The target is a HutD family protein from Streptococcus suis.

Target sequence: MIEVEQIRTGIHSSALPSMIEVEQLKTSDYQETSWSGGRTTQLYLFPTQSSYGERNFQFRLSTASMDTEQSTFTSLPSYHRILLSLDKTIVLQDMNSGEQVTLAPYHIHRFEGEQAIQCLGKAQDFNIIFDDSVQADLQVMDENNWVVECGDDFQFIVI

Starting binder: RTRLKFIYFADPAADREPYRLISARFRFPNRSGDRVSLTIRRNDDGSLTVTAPDGREQVFPPLN

In silico complex, binder last:
């Protein structure tokens, strides 16, 4: 019996405590969209019955390829964003204040969804978008052994 | 209940950095259930071992 599949099927012989629910999401579960400057892949959206277009979600995980040297992030009033580049250095410029942030790969930047942000550079990114109904934390784990504290929350390990 | 989710995505560059994982956590206000510490270890073959405080563990294979 494969222990991983027991958790997905609800079999009570799970090796982990029963309060821990584990789900593996696969590339076939994701939704892709194309836009003028690249492509975005939605990895997860909560609640699952919500939609990005209706702006009725609490949080969203996504990755995107920015295929042009200059792109503008969608303004999302009432949302917060945390972003990192997966492969190349990018520059984020707030078009109202003139502030710039240079992000090397895997460096994390938090900003407000309503900000008018221009991205300079081609790269792939990882992005989370969330509203005030949740508190969100994003970390890059470059060690082989981690301790996470689990309770009544969502904990994603993105590979 | 804690929802531990492994997200695998098909990024053309996704496999070139096998030692880097991204942890994203979303916490709901005013929830105060019991908490448990889990140890997550990445194995040489790319699988993940999750170990509970009592020593029970489960291995999750890498996604193809």

Every structure and binding outcome here is a computer prediction, not a measurement.

Does swapping P to Q at position 12 and I to F at position 22 strengthen, weaken or preserve binding? Binder P12 has no steady contact, while I22 sits against the target's L84, F126 and L138. Binding is predicted to be preserved, so the starting design remains the parent, the best so far. Q12 finds no partner, and F22 trades target L84 and F126 for L86, V140 and V158, apparently an even exchange.

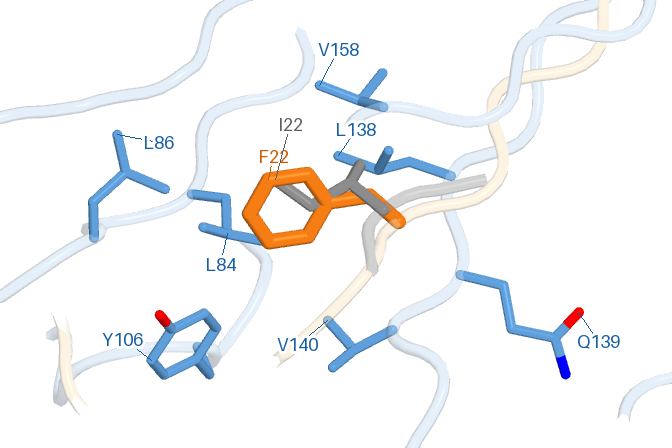
I to F at position 22 near target L84, L86, L138 and V158, with the old side chain gray, the new one orange and the target blue. Only one of the repeated predictions is pictured each time, with dashes for its possible hydrogen bonds; the text counts only contacts that most of the models share.

Does L to M at position 4 compromise recognition? Binder L4 pairs its backbone with target E21 and E23 and touches V22 and Q155. No, predicted recognition is unaffected, and the parent stays. Methionine keeps the pairing and touches target I157 instead of V22, so either greasy side chain seems to serve.

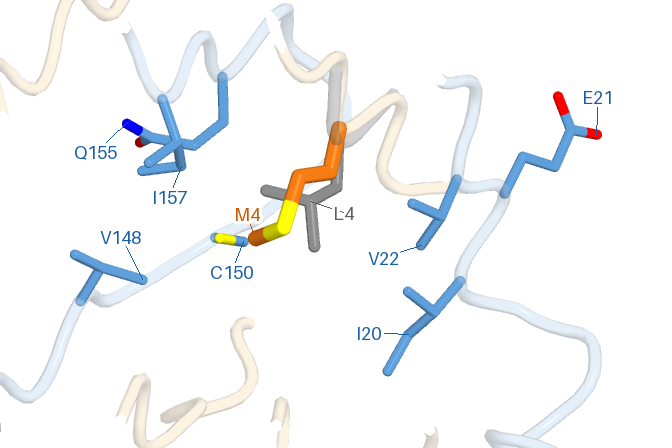
L to M at position 4, with target V22, Q155 and I157.

Does R to E at position 1 make a better binder? Binder R1 forms a salt bridge with target E21. No, it is predicted to be no different, and the swap is dropped. The glutamate puts like charges close together, but a flexible chain end can probably absorb that.

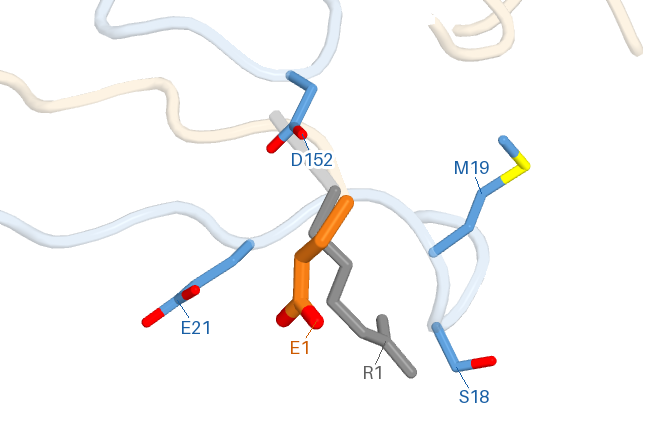
R to E at position 1, with target E21 and D152.

What do F to L at position 9 and R to P at position 35 do to binding? Binder F9 lies against target L43, T63, L86, V158 and I159, and R35 forms salt bridges with E149 and D153. They strengthen it, by this estimate, and both enter the parent. L9 keeps much of the hydrophobic contact and gains backbone hydrogen bonding to target I159, while P35 only grazes the target. The smaller leucine may let the backbone settle closer, though neither swap is tried alone.

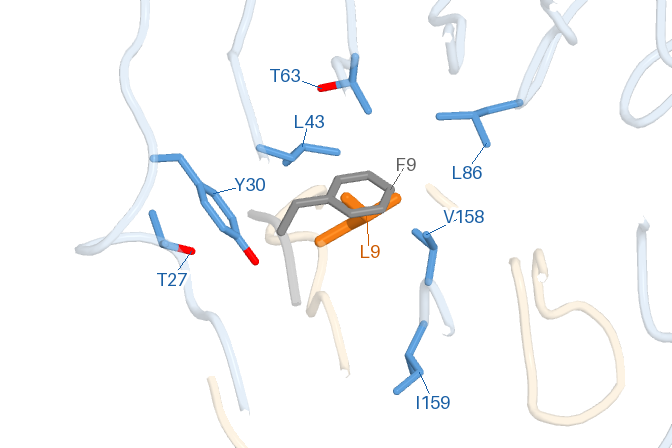
F to L at position 9, with target L43, T63, V158 and I159.

Is recognition compromised by R to F at position 16 and R to K at position 25? Binder R16 hydrogen-bonds to target Y106, and R25 pairs with D137's backbone and forms a salt bridge with D153. Yes, severely, in the prediction, so the parent stays. The binder shifts, F16 has no steady contact, and K25 pairs with target E21 instead. Lysine keeps the charge, so arginine's wider hydrogen bonding may matter, but either swap could be responsible.

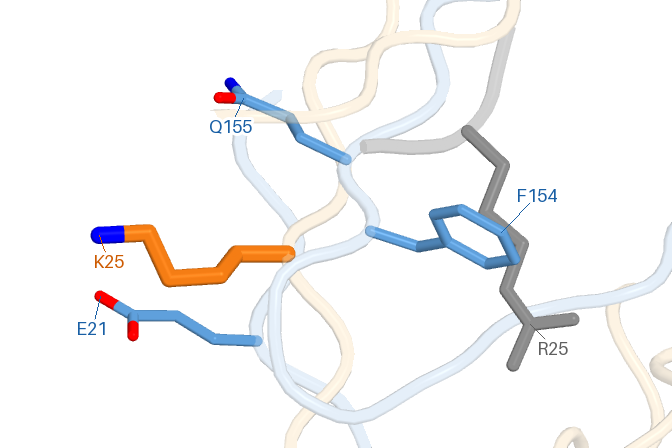
R to K at position 25, parent overlaid on variant, with target E21, F154 and Q155.

Do L to K at position 9 and L to S at position 38 improve the binder? Binder L9 touches target L43, T63 and V158, and L38 touches I20 and C150. No, the variant is predicted to be worse and is dropped. Both positions keep their backbone bonds but lose their side-chain packing, which suggests these largely greasy patches suit charged or small polar residues poorly.

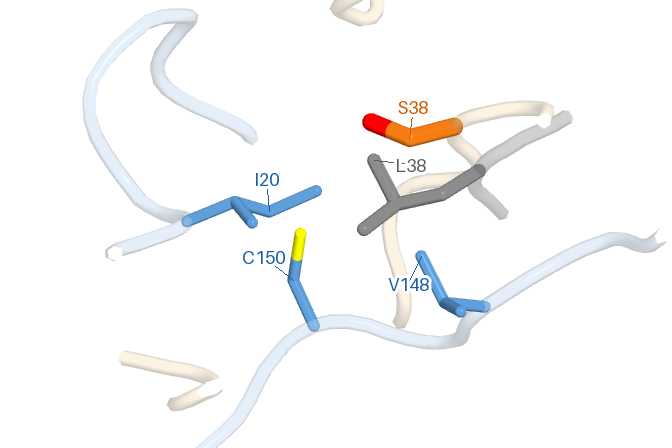
L to S at position 38, with target I20, V148 and C150.

How does binding respond to F to S at position 6 and Y to I at position 8? Binder F6 covers target V22, Q24, I157 and I159, and Y8 hydrogen-bonds to Q24 and touches I159. It weakens, by this estimate, and the parent stays. S6 keeps its backbone pairing but packs only against target Q24, and I8 hardly reaches the target. Losing the rings probably leaves hydrophobic surface uncovered.

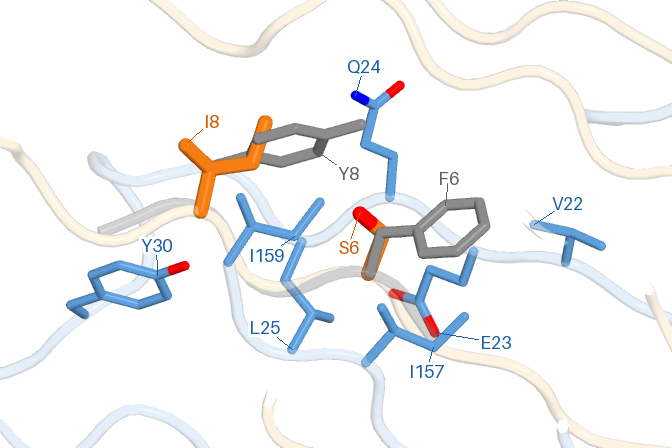
F to S at position 6 and Y to I at position 8, with target V22, Q24, I157 and I159.

Does I to L at position 22 compromise recognition? Binder I22 now nestles among target L84, Y106, F126, L138 and V158. No, predicted recognition improves, and this becomes the parent. Leucine keeps those neighbors and adds target V140, which phenylalanine reached while giving up L84 and F126. Leucine is the same size as isoleucine, so shape is the likely advantage.

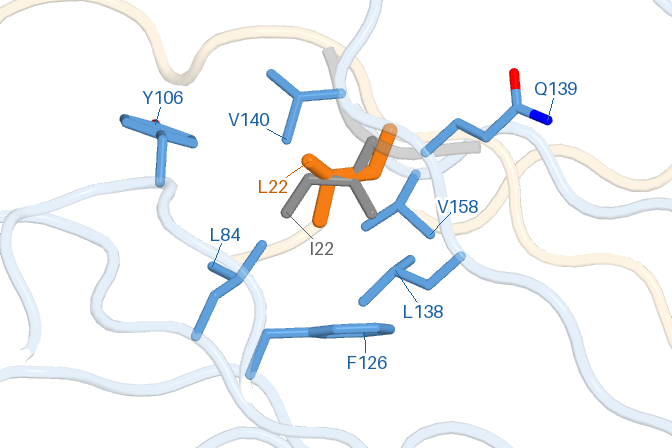
I to L at position 22, with target L84, F126, L138, V140 and V158.

Do R to H at position 27 and I to F at position 40 make a better binder? Binder R27 forms a salt bridge with target D137, and I40 touches M141 and V148. No, the prediction is about the same, and neither is kept. H27 trades the salt bridge for a hydrogen bond to target D153, and F40 rests on W146, V148 and I157. The new contacts seem to make up for the old.

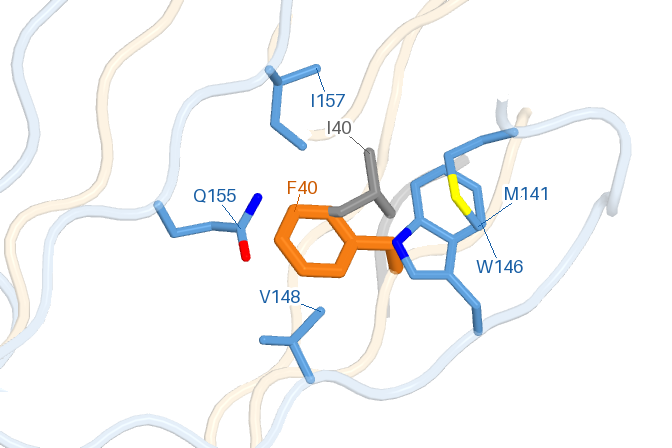
I to F at position 40, with target M141, W146, V148 and I157.

Where do A to D at position 24 and R to H at position 31 leave binding? Binder A24 pairs its backbone with target F156, and R31 hydrogen-bonds to D152's backbone. Far weaker, by this estimate, so the parent stays. The binder docks differently, D24 loses the pairing, and H31 has no steady partner. A charge in a strand running through hydrophobic surroundings is a plausible cause, though it isn't isolated.

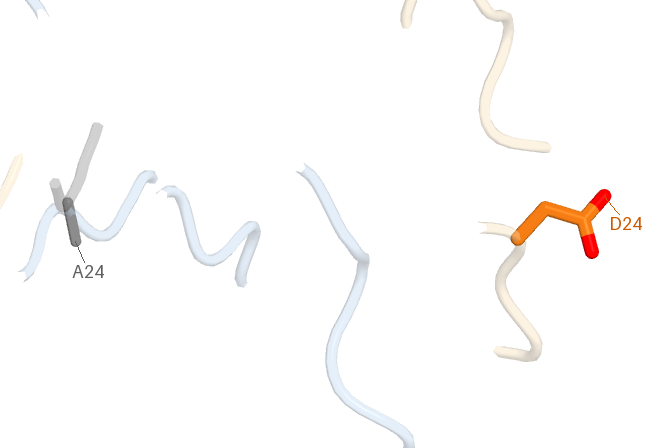
A to D at position 24, parent overlaid on variant, with no target residue near enough to draw.

Does recognition suffer with Y to V at position 8 and L to V at position 22? Binder Y8 hydrogen-bonds to target Q24 and Y30, and L22 fills the pocket around L84, F126 and L138. Yes, the predicted loss is large, and both are dropped. In a different pose, binder V8 pairs with target Q139 and M141, and binder V22 keeps no pocket contacts. Valine may be too short for either site.

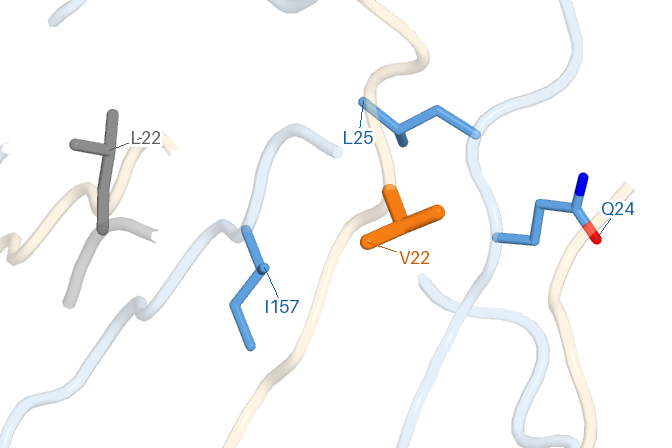
L to V at position 22, parent overlaid on variant, with target Q24, L25 and I157.

Is the binder better with F to P at position 6 and S to N at position 23? Binder F6 pairs with target E23 and L25 while covering V22, I157 and I159, and S23 hydrogen-bonds to Q139 and Q155. No, it is predicted to be worse, so the parent stays. N23 keeps serine's bonds, whereas P6 loses the pairing and most of the packing. Proline, which lacks a backbone NH, is the likelier culprit.

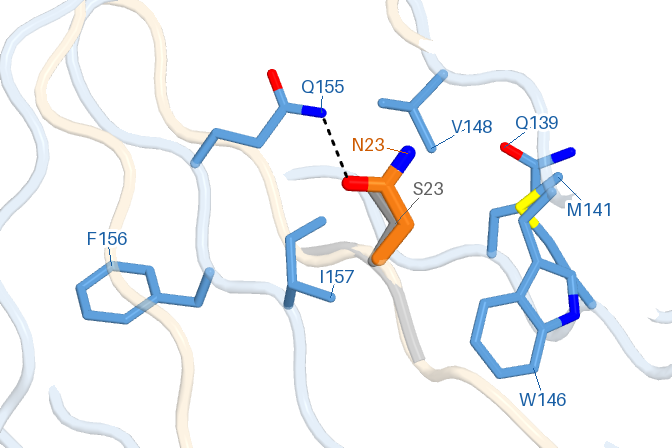
S to N at position 23, with target Q139, M141 and Q155.

Do L to V at position 22 and Q to F at position 58 strengthen, weaken or preserve binding? Binder L22 occupies its hydrophobic pocket, and Q58 touches target L16. They weaken it greatly, by this estimate, and are dropped. The pose changes, with binder V22 retaining only backbone pairing to target V158, and F58 meeting target I20 and V22. Both variants with valine here lose the pocket, which casts suspicion on it, though each carries another swap.

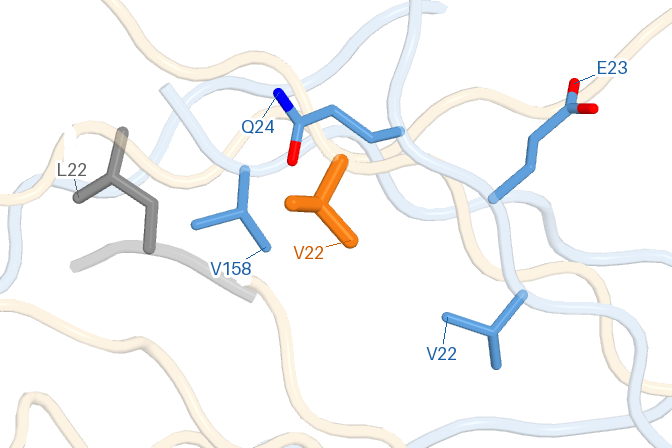
L to V at position 22, parent overlaid on variant, with target V22, E23, Q24 and V158.

Does S to K at position 23 compromise recognition? Binder S23 pairs with target Q139's backbone and hydrogen-bonds to Q155. Yes, the model finds it compromised, and the parent stays. Lysine keeps the pairing but loses the bond to target Q155 and lies against M141 and I157. A long, charged chain probably fits this spot less well than a compact hydrogen-bonding one.

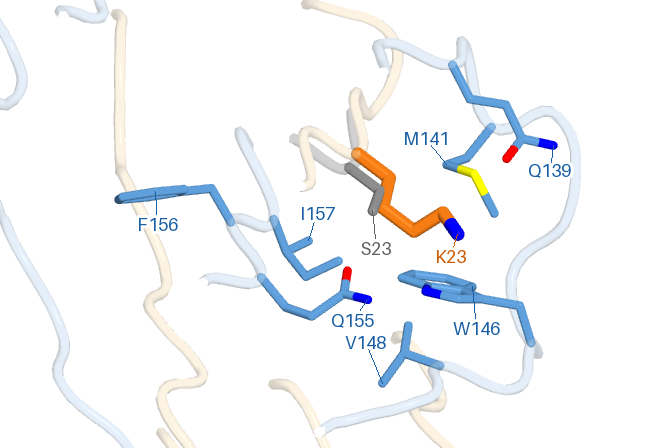
S to K at position 23, with target Q139, M141, Q155 and I157.

Do T to A at position 2 and P to E at position 61 make a better binder? Binder T2 pairs with target M19 and E21 and touches I20 and C150, and P61's backbone hydrogen-bonds to Q24. Yes, they are predicted to, and both enter the parent. A2 loses target I20, E61 keeps the bond to Q24, and binder R3 gains backbone pairing with target G151. These small changes don't clearly explain the gain.

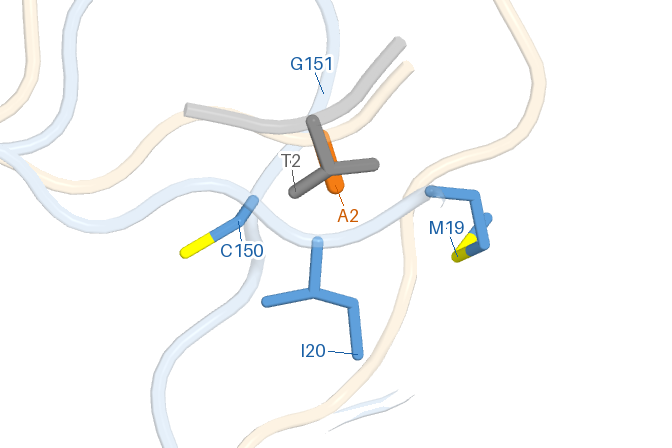
T to A at position 2, with target M19, I20, C150 and G151.

What happens to binding with F to T at position 26 and V to Y at position 36? Binder F26 is buried among target F59, L61, I128, V134, A136, F154 and F156, and V36 touches M19. It weakens sharply, by this estimate, and the parent stays. The binder docks differently, with T26 only brushing the target and Y36 meeting target I20, C150 and Q155. Threonine probably cannot fill the large hydrophobic pocket, though tyrosine's bulk may contribute.

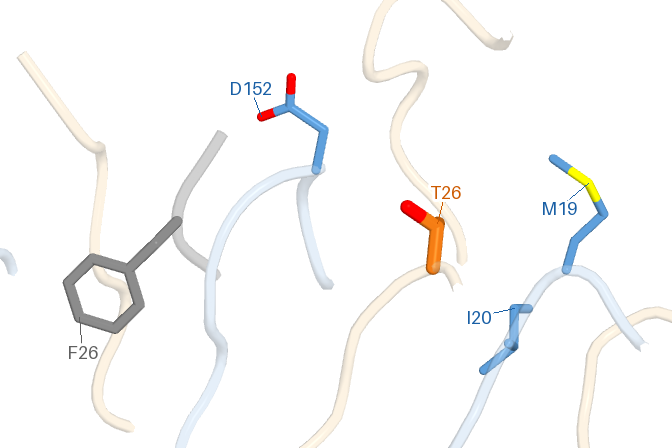
F to T at position 26, parent overlaid on variant, with target M19, I20 and D152.

Do L to F at position 38 and R to N at position 42 compromise recognition? Binder L38 rests on target I20 and C150, and R42 only skims I159. Yes, predicted recognition falls steeply, and both are dropped. Yet F38 keeps leucine's neighbors and adds packing against target V148, and N42 pairs with N144's backbone. Crowding is possible, but the contacts don't explain so large a loss.

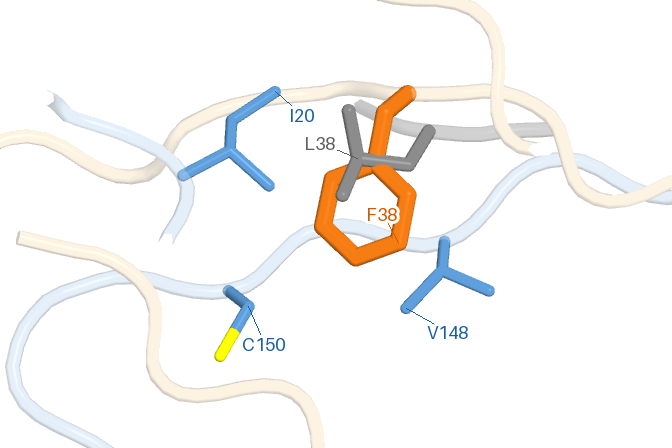
L to F at position 38, with target I20, V148 and C150.

The best design overall carries T to A at position 2, F to L at 9, I to L at 22, R to P at 35 and P to E at 61. It is predicted to bind far better than the start, with a confidently modelled interface.

Final binder: RARLKFIYLADPAADREPYRLLSARFRFPNRSGDPVSLTIRRNDDGSLTVTAPDGREQVFEPLN

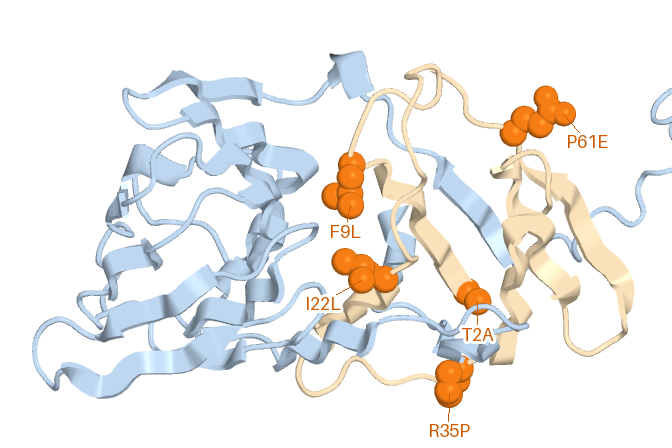
The whole final complex, target pale blue and binder pale orange, with the side chains that differ from the start as orange spheres.

For this target, the predictions favor backbone pairing along binder positions 2 to 9, 21 to 27 and 36 to 40, anchored by hydrophobic side chains. They favor phenylalanine at 26 in the pocket around target F59, L61 and F156, and leucine at 22 among target L84, F126 and V140. The best design also keeps aromatic rings at binder positions 6 and 8, leucine at 9 and 38, alanine at 24, arginine at 25 and a serine at 23 that bonds to target Q155. Binder positions 1, 4, 12, 27 and 40 look more forgiving.

The predictions disfavor lysine at 23. From paired swaps, and so less surely, they also argue against shrinking the anchors at 6, 8, 22 and 26, proline at 6, charge at 9 or 24, and either serine or phenylalanine at 38.